Designing a nanobody against bacterial thiamin pyrophosphokinase

The surface our nanobody covers is a patch of largely hydrophobic strands, bordered by more polar loops, on a bacterial thiamin pyrophosphokinase.

Here is the target sequence, which may be one domain of the enzyme: MPKGQHTVEKDKSYPYISFIPMTDDVELSLAGFKYNLARQMLNIGSTLTISNEIESLQAKVTVHDGLILQIRSTDLN

And here is the starting nanobody: EVQLVESGGGLVRAGGSLRLSCAASLRTSNFRIILMGWFRQDPGKEREFVAAITIEGGTPSYPDSVKGRFTISKDNARNAVYLQMNNLKPEDTAVYYCAVVLLNLRTRPLKYYWGQGTQVTVSS

Structure prediction before any mutation:
């Protein structure tokens, strides 16, 4: 995900969403999620990296610094 | 909780190619692999992201430093990923670590696991 603000929506097929730091010193905000973050500093391997859920119709992801990957997942396999 | 087997490193002249492999074995059914990839590190420096691929959907990601030269691919049957490294440069010299990100089906925190590392040396 590039630096900046992004809107994400629920996906019925993949209800879980994770944000994975790919650099140290990632700074991330999450709003409209089950577990929100406010300008949280994250490093590679941070225990604050969790499997999250979108609760709002349109949730907001703000990447203030660093590289992060978004991954959608489900319990079904 | 996961066993990683890495291979494929070595010494190559600038402009050459190498292919890295990493196979993962889960020891329990409580975890799912959601991402596999490589980071690289010179002694005394921070790890640098090199390539990653999502297991669901097979979406690759690369930093600008390797875009167009490196290609990551997966083999879901083997829980393996491969990194094709072309047009290698002396600055690509590093220890390359396979990395996996596991989702615990019972808990929220994700876990990172690292391989033992594979030396890649690119001579000018």
């Amino acid at each position: 995900m590039p630096k900046g603000q992004h809107t994400v929506e629920k996906d019925k097929s993949y209800p879980y969403i994770s944000f994975i730091p790919m650099t140290d010193d990632v700074e991330l905000s999450l709003a409209g999620f089950k577990y929100n973050l406010a300008r949280q500093m994250l490093n590679i391997g941070s225990t604050l990296t969790i499997s999250n859920e979108i609760e709002s119709l349109q949730a907001k992801v703000t990447v203030h610094d660093g590289l992060i990957l978004q991954i959608r997942s489900t319990d079904l396999n | 909780e996961v066993q990683l087997v890495e291979s494929g490193g070595g010494l190559v002249r600038a402009g050459g190619s190498l292919r890295l492999s990493c196979a993962a074995s889960l020891r329990t059914s409580n975890f799912r692999i959601i991402l596999m990839g490589w980071f690289r590190q010179d002694p005394g420096k921070e790890r640098e992201f090199v390539a990653a691929i999502t297991i669901e959907g097979g979406t690759p990601s690369y930093p600008d430093s390797v875009k167009g030269r490196f290609t990551i691919s997966k083999d879901n049957a083997r829980n393996a990923v491969y990194l094709q490294m072309n047009n290698l440069k002396p600055e690509d010299t590093a220890v390359y670590y396979c990395a996996v990100v596991l989702l615990n089906l019972r808990t929220r925190p994700l876990k990172y696991y690292w391989g033992q590392g594979t030396q890649v040396t690119v001579s000018s």

Numbering runs sequentially along each chain, with no antibody scheme. Every structure here is computed, as is every verdict on whether binding rises, falls or holds. Each mutant is made from, and compared with, the best design so far, which we call the parent. Substitutions are always in the binder.

1. As far as binding goes, histidine in place of Arg32 is predicted to be severely detrimental. This CDR1 arginine lies against target Asp75 and hydrogen-bonds to the backbone there and at Thr74. Histidine is shorter and mostly uncharged, so it may not reach that loop, and no reliable complex emerges. We keep the parent.

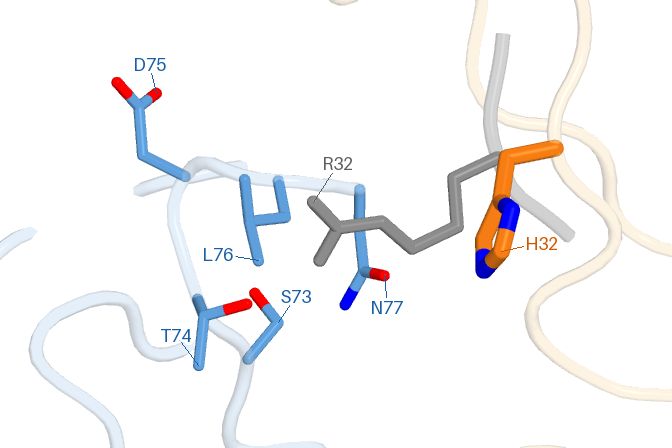
Histidine in place of Arg32 beside target Thr74 and Asp75, with the old side chain gray, the new one orange and target residues blue. Only one of the repeated predictions is pictured each time, with dashes for its possible hydrogen bonds; only those that persist from model to model count as bonds in the text.

2. With phenylalanine in place of Arg32, tyrosine for Leu35, valine for Leu103 and histidine for Tyr112, predicted binding drops sharply. In the parent, Leu35 rests on target Met22, Leu69 and Ile71, and Tyr112 on target Ile20, Ile44 and Gly45. The mutant cannot be placed with confidence, and we cannot single out a cause.

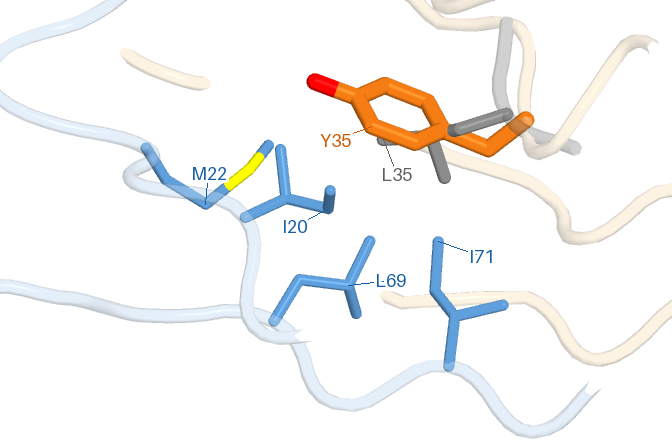
Tyrosine in place of Leu35, with target Ile20, Met22, Leu69 and Ile71.

3. With tyrosine in place of Arg32, glycine for Ala52, glutamine for Thr54 and methionine for Arg108, binding is expected to be greatly reduced. Arg108, in CDR3, makes a salt bridge to target Glu53 and hydrogen-bonds to the target backbone at Ser51. Methionine cannot supply the charge, but with several changes and no dependable structure, that is only one possible explanation.

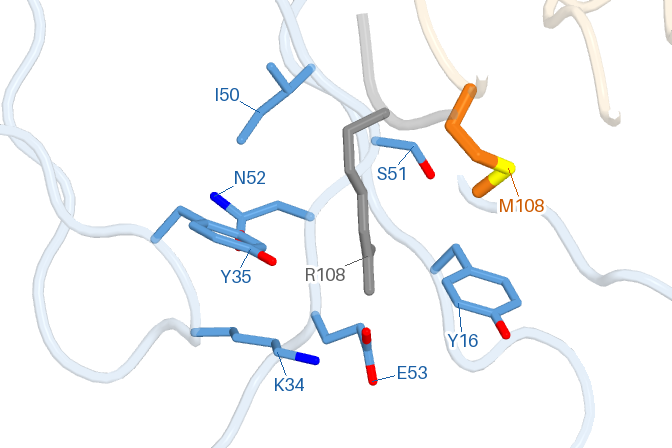
Methionine in place of Arg108, laid onto the parent's pose near target Tyr35, Ile50, Ser51 and Glu53.

4. Tryptophan in place of Tyr112 leaves the nanobody a stronger binder in the model. The CDR3 tyrosine covers target Ile20, Ile44 and Gly45 and hydrogen-bonds to the backbone of target Pro21. Tryptophan keeps the packing and gives up the bond, which suggests that a broad nonpolar ring matters more here than a hydroxyl. This mutant becomes the parent.

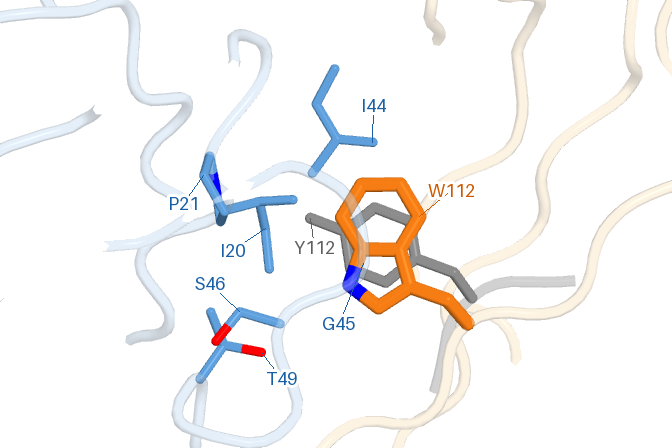
Tryptophan in place of Tyr112, with target Ile20, Pro21, Ile44 and Gly45.

5. For methionine in place of Leu35, tryptophan for Thr54, phenylalanine for Glu56 and isoleucine for Val101, the computed call is strongly unfavorable. Thr54 and Val101 sit against target Ile71 and Ile20 respectively, while Glu56 hydrogen-bonds to target Tyr14. Added bulk may crowd these sites, though there is no trustworthy pose to check.

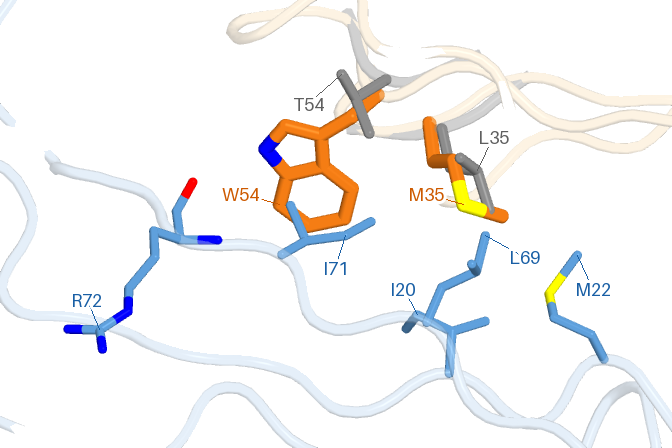
Methionine in place of Leu35 and tryptophan in place of Thr54, laid onto the parent's pose near target Met22, Leu69 and Ile71.

6. Where binding is concerned, alanine in place of Pro109 with asparagine for Leu110 is predicted to be beneficial. Position 109 only grazes the target either way. Asparagine preserves the leucine's backbone pairing with target Thr49, adds a hydrogen bond to it and reaches target Ile20. Nearby, Arg108 trades target Tyr35 for Tyr16 and leaves the like charge of target Lys34. Removing proline may let CDR3 settle, but neither substitution is tested alone. Both carry forward.

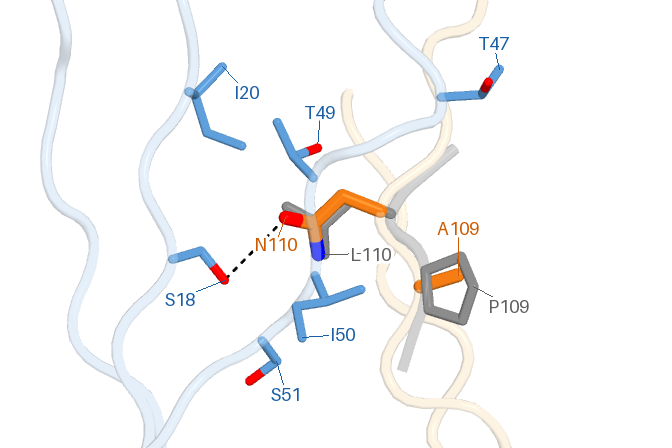
Asparagine in place of Leu110 and alanine in place of Pro109, with target Ile20, Thr49 and Ile50.

7. After lysine in place of Arg32 and arginine for Leu105, predicted binding is reduced. Lysine exchanges the arginine's backbone bonds for a hydrogen bond to target Thr74 and a salt bridge to target Asp75, and Arg105 reaches the backbone of target Leu76. Against those gains, Arg108 loses its packing on target Tyr16 and a hydrogen bond to target Ser51. The parent stays.

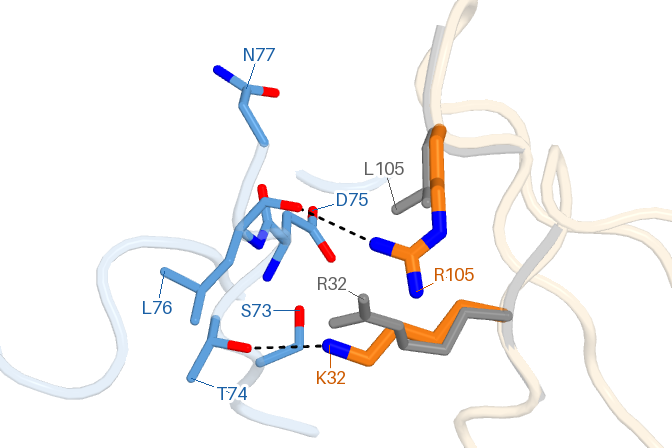
Lysine in place of Arg32 and arginine in place of Leu105, with target Thr74, Asp75 and Leu76.

8. With alanine in place of Arg32 and threonine for Ala109, modelled binding is diminished. Threonine, like the alanine before it, only brushes target Thr49 and Ile50. Ala32, however, has no lasting contact with the target, so the lost bonds to the Thr74 loop are the likelier cause.

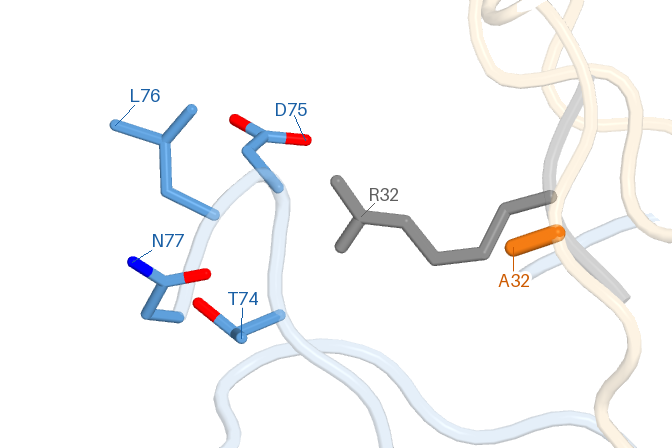
Alanine in place of Arg32, with target Thr74, Asp75 and Leu76.

9. Arginine in place of Leu105, on its own, leaves a weaker binder by prediction. The leucine skims target Asp75, whereas arginine lies against target Asn77 and bonds to its backbone. Meanwhile Arg32 loses its backbone bond to target Thr74, and Arg108 again leaves target Tyr16. The new contact seems to unsettle existing ones, and this substitution could account for mutant 7.

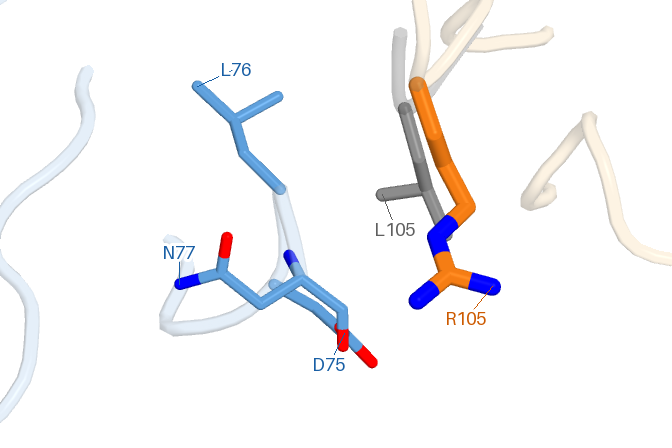
Arginine in place of Leu105, with target Asp75, Leu76 and Asn77.

10. For phenylalanine in place of Leu35, asparagine for Thr54, leucine for Val101 and leucine for Arg108, the prediction is highly unfavorable. In this parent, Arg108 forms a salt bridge with target Asp75, which leucine cannot do. The other substitutions reshape the packing on target Ile20, Met22, Leu69 and Ile71. No convincing complex results, so their shares remain unknown.

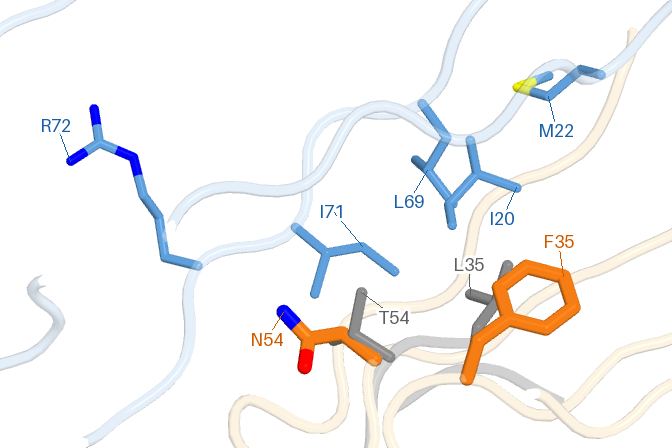
Phenylalanine in place of Leu35 and asparagine in place of Thr54, with target Met22, Leu69 and Ile71.

11. As for binding, tyrosine in place of Leu103 is computed to be very detrimental. This CDR3 leucine packs against target Ser51; tyrosine instead hydrogen-bonds to target Asp75. Arg32 loses its packing on that aspartate, and Arg108 loses a bond to target Ser51. The larger ring apparently displaces its neighbors.

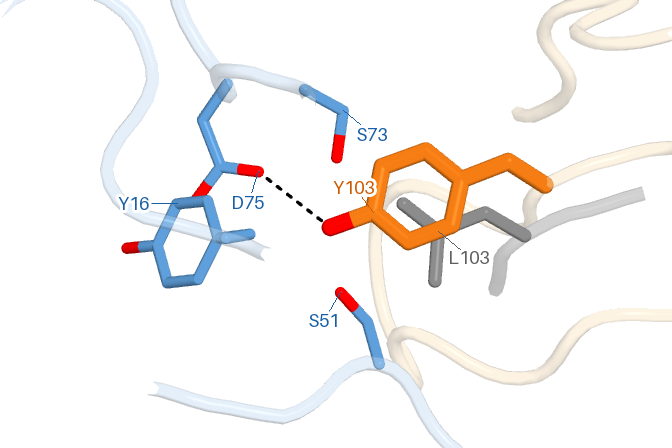
Tyrosine in place of Leu103, with target Tyr16, Ser51, Ser73 and Asp75.

12. Following glycine in place of Ala52 and alanine for Ser61, expected binding falls steeply. These CDR2 residues have only glancing contact, with target Met22 and Leu69 respectively, and glycine loses even that. Such small local changes do not explain the outcome, although CDR3 also sheds contacts with target Thr49 and Ser51.

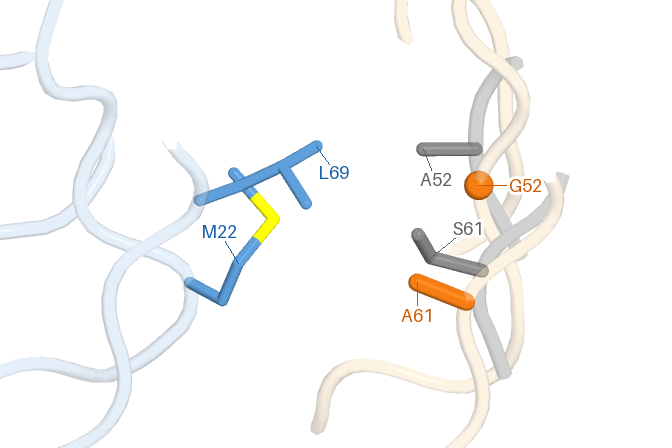
Alanine in place of Ser61 and glycine in place of Ala52, with target Met22 and Leu69.

13. With glutamine in place of Arg32, glutamate for Ile34, isoleucine for Leu35 and glutamate for Val101, binding is predicted to be much reduced. Ile34 and Val101 cover target Ile71 and Ile20 respectively. Burying carboxylates against those hydrocarbons should be costly, but that is an inference, since the mutant finds no credible pose.

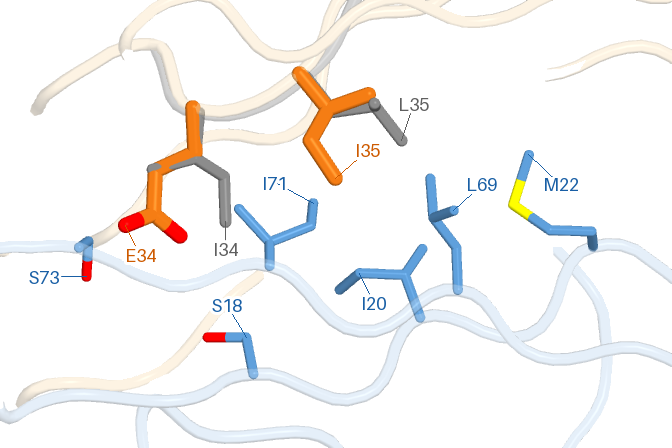
Isoleucine in place of Leu35 and glutamate in place of Ile34, laid onto the parent's pose near target Met22, Leu69 and Ile71.

14. Lysine in place of Arg32, leucine for Gly57, serine for Gly58 and leucine for Asn110 leave a stronger predicted binder. Lysine hydrogen-bonds to target Thr74 and to the backbone there and at Leu76. Leu57 packs against target Tyr14, where glycine offered nothing, while Ser58 makes no steady contact. Leu110 drops asparagine's extra bond but keeps the backbone pairing with target Thr49. Glu56 shifts its hydrogen bonding to target Thr74, as it also does in mutants 7 and 9, so that shift is unlikely to suffice. All four substitutions pass into the new parent, with the credit unassigned.

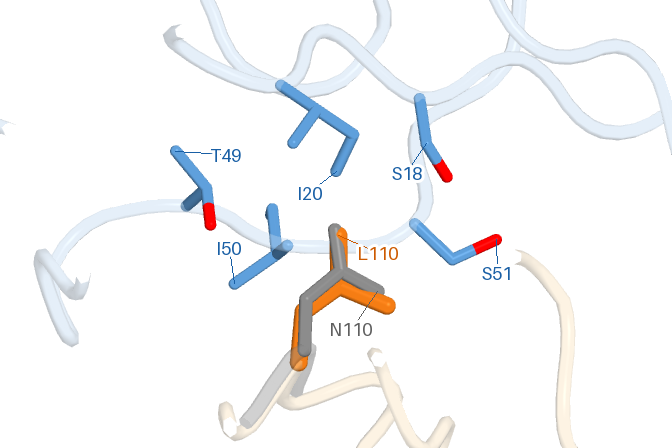
Leucine in place of Asn110, with target Ile20, Thr49, Ile50 and Ser51.

15. For proline in place of Leu110 with tyrosine for Trp112, the modelled verdict is strongly unfavorable. Proline has no backbone hydrogen to donate, and the pairing with target Thr49 disappears. Tyrosine touches target Gly45 and Thr47, abandoning the tryptophan's hold on target Ile20, Pro21 and Ile44. Either loss could contribute.

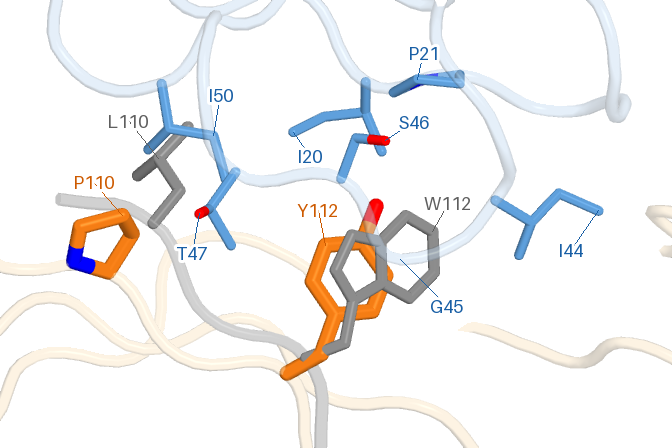
Tyrosine in place of Trp112 and proline in place of Leu110, with target Ile20, Ile44, Gly45, Thr47 and Ile50.

16. In terms of binding, leucine in place of Trp112 is predicted to be detrimental. Tryptophan spans target Ile20, Pro21, Ile44 and Gly45, and leucine retains only the glycine. Hydrophobicity alone seems insufficient; this patch appears to reward the area of a large ring.

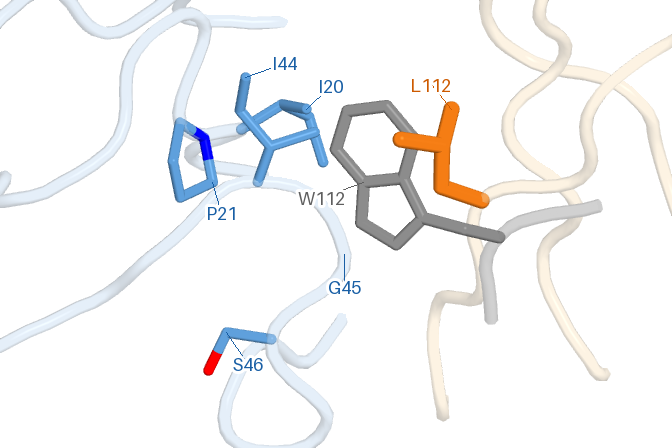
Leucine in place of Trp112, with target Ile20, Pro21, Ile44 and Gly45.

17. After arginine in place of Leu110, computed binding is greatly reduced. Arginine touches target Leu48 and hydrogen-bonds to target Ser51, but loses the leucine's backbone pairing with target Thr49 and packing on target Ile50. Lys32 also lets go of target Thr74. Since both leucine and asparagine fit here, arginine's length or charge is a likelier problem than polarity itself.

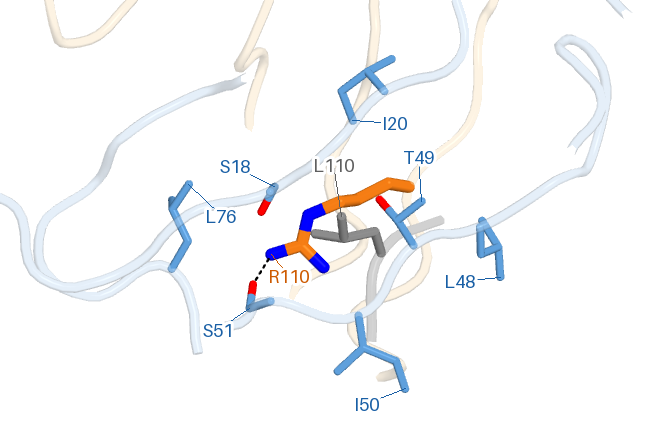
Arginine in place of Leu110, with target Leu48, Thr49, Ile50 and Ser51.

18. With isoleucine in place of Leu35, proline for Leu103, lysine for Arg108 and isoleucine for Leu110, binding is expected to be far weaker. Ile35 keeps target Leu69 and Ile71, but CDR3 slips by one residue: position 108 pairs with the backbone of target Ile50 instead of Ser51, and position 110 with Leu48 instead of Thr49. The salt bridge to target Asp75 also goes. These conservative-looking changes, together with the proline, seem to put the loop out of register.

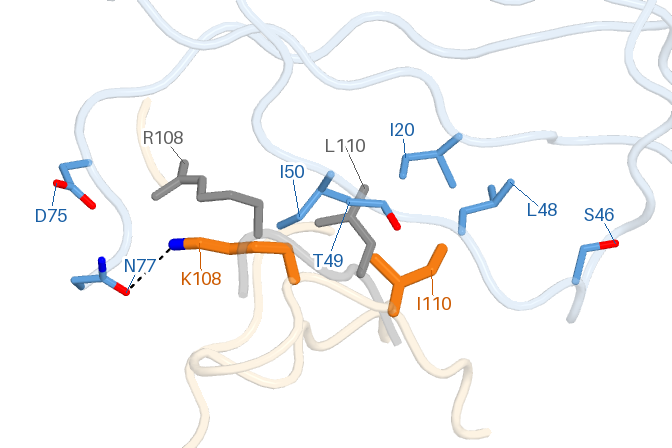
Lysine in place of Arg108 and isoleucine in place of Leu110, with target Leu48, Thr49, Ile50 and Asp75.

19. Isoleucine in place of Thr54, proline for Ser61, glycine for Val101 and phenylalanine for Leu110 leave a much weaker binder in the prediction. Glycine removes the side chain covering target Ile20, and phenylalanine adds bulk beside target Thr49 and Ile50. The model cannot settle on a complex, so the cause stays open, and the parent stands.

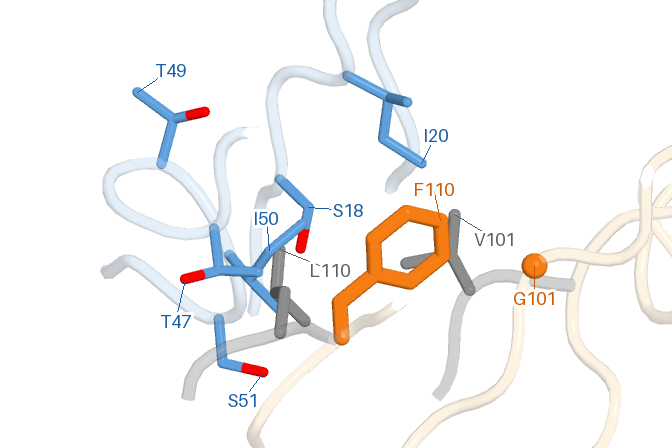
Phenylalanine in place of Leu110 and glycine in place of Val101, with target Ile20, Thr49 and Ile50.

The best design overall is mutant 14, which has a confidently modelled interface and is predicted to bind far better than the start. It differs from the start by Lys32, Leu57, Ser58, Ala109 and Trp112.

Its sequence is: EVQLVESGGGLVRAGGSLRLSCAASLRTSNFKIILMGWFRQDPGKEREFVAAITIELSTPSYPDSVKGRFTISKDNARNAVYLQMNNLKPEDTAVYYCAVVLLNLRTRALKWYWGQGTQVTVSS

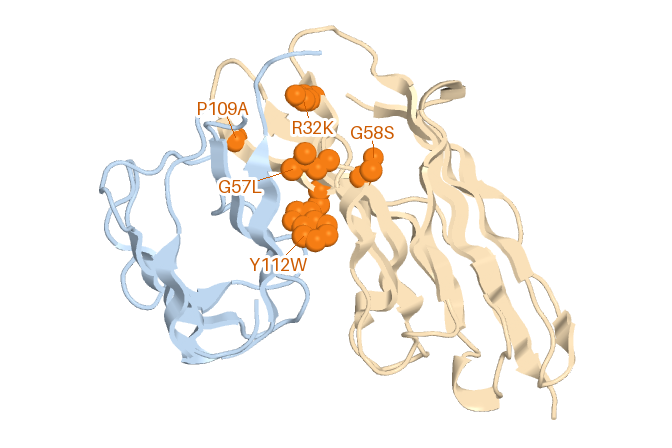
The final complex, with the target pale blue, the binder pale orange and side chains that differ from the start as orange spheres.

So what does this target want? The predictions favor nonpolar cover for its hydrophobic patch, most clearly tryptophan at binder position 112, over target Ile20, Pro21, Ile44 and Gly45. Binder Ile34, Leu35 and Val101, with framework Phe39, Phe49 and Trp114, complete that cover, though none is tested alone.

They also favor a CDR3 held in register, with binder positions 108 and 110 paired to the backbone of target Ser51 and Thr49. That goes with arginine at 108, bridging to target Asp75, leucine or asparagine at 110, and leucine at 103 and 105. At the rim, they favor a long, positively charged side chain at binder position 32 for the target's Thr74 loop, and perhaps leucine at 57 against target Tyr14.

They argue against shortening binder residue 32, shrinking 112, placing tyrosine at 103 or arginine at 105 or 110, and reworking several packed positions at once. Above all, in these models a new hydrogen bond is a poor trade when it disturbs the packing and backbone pairing already in place.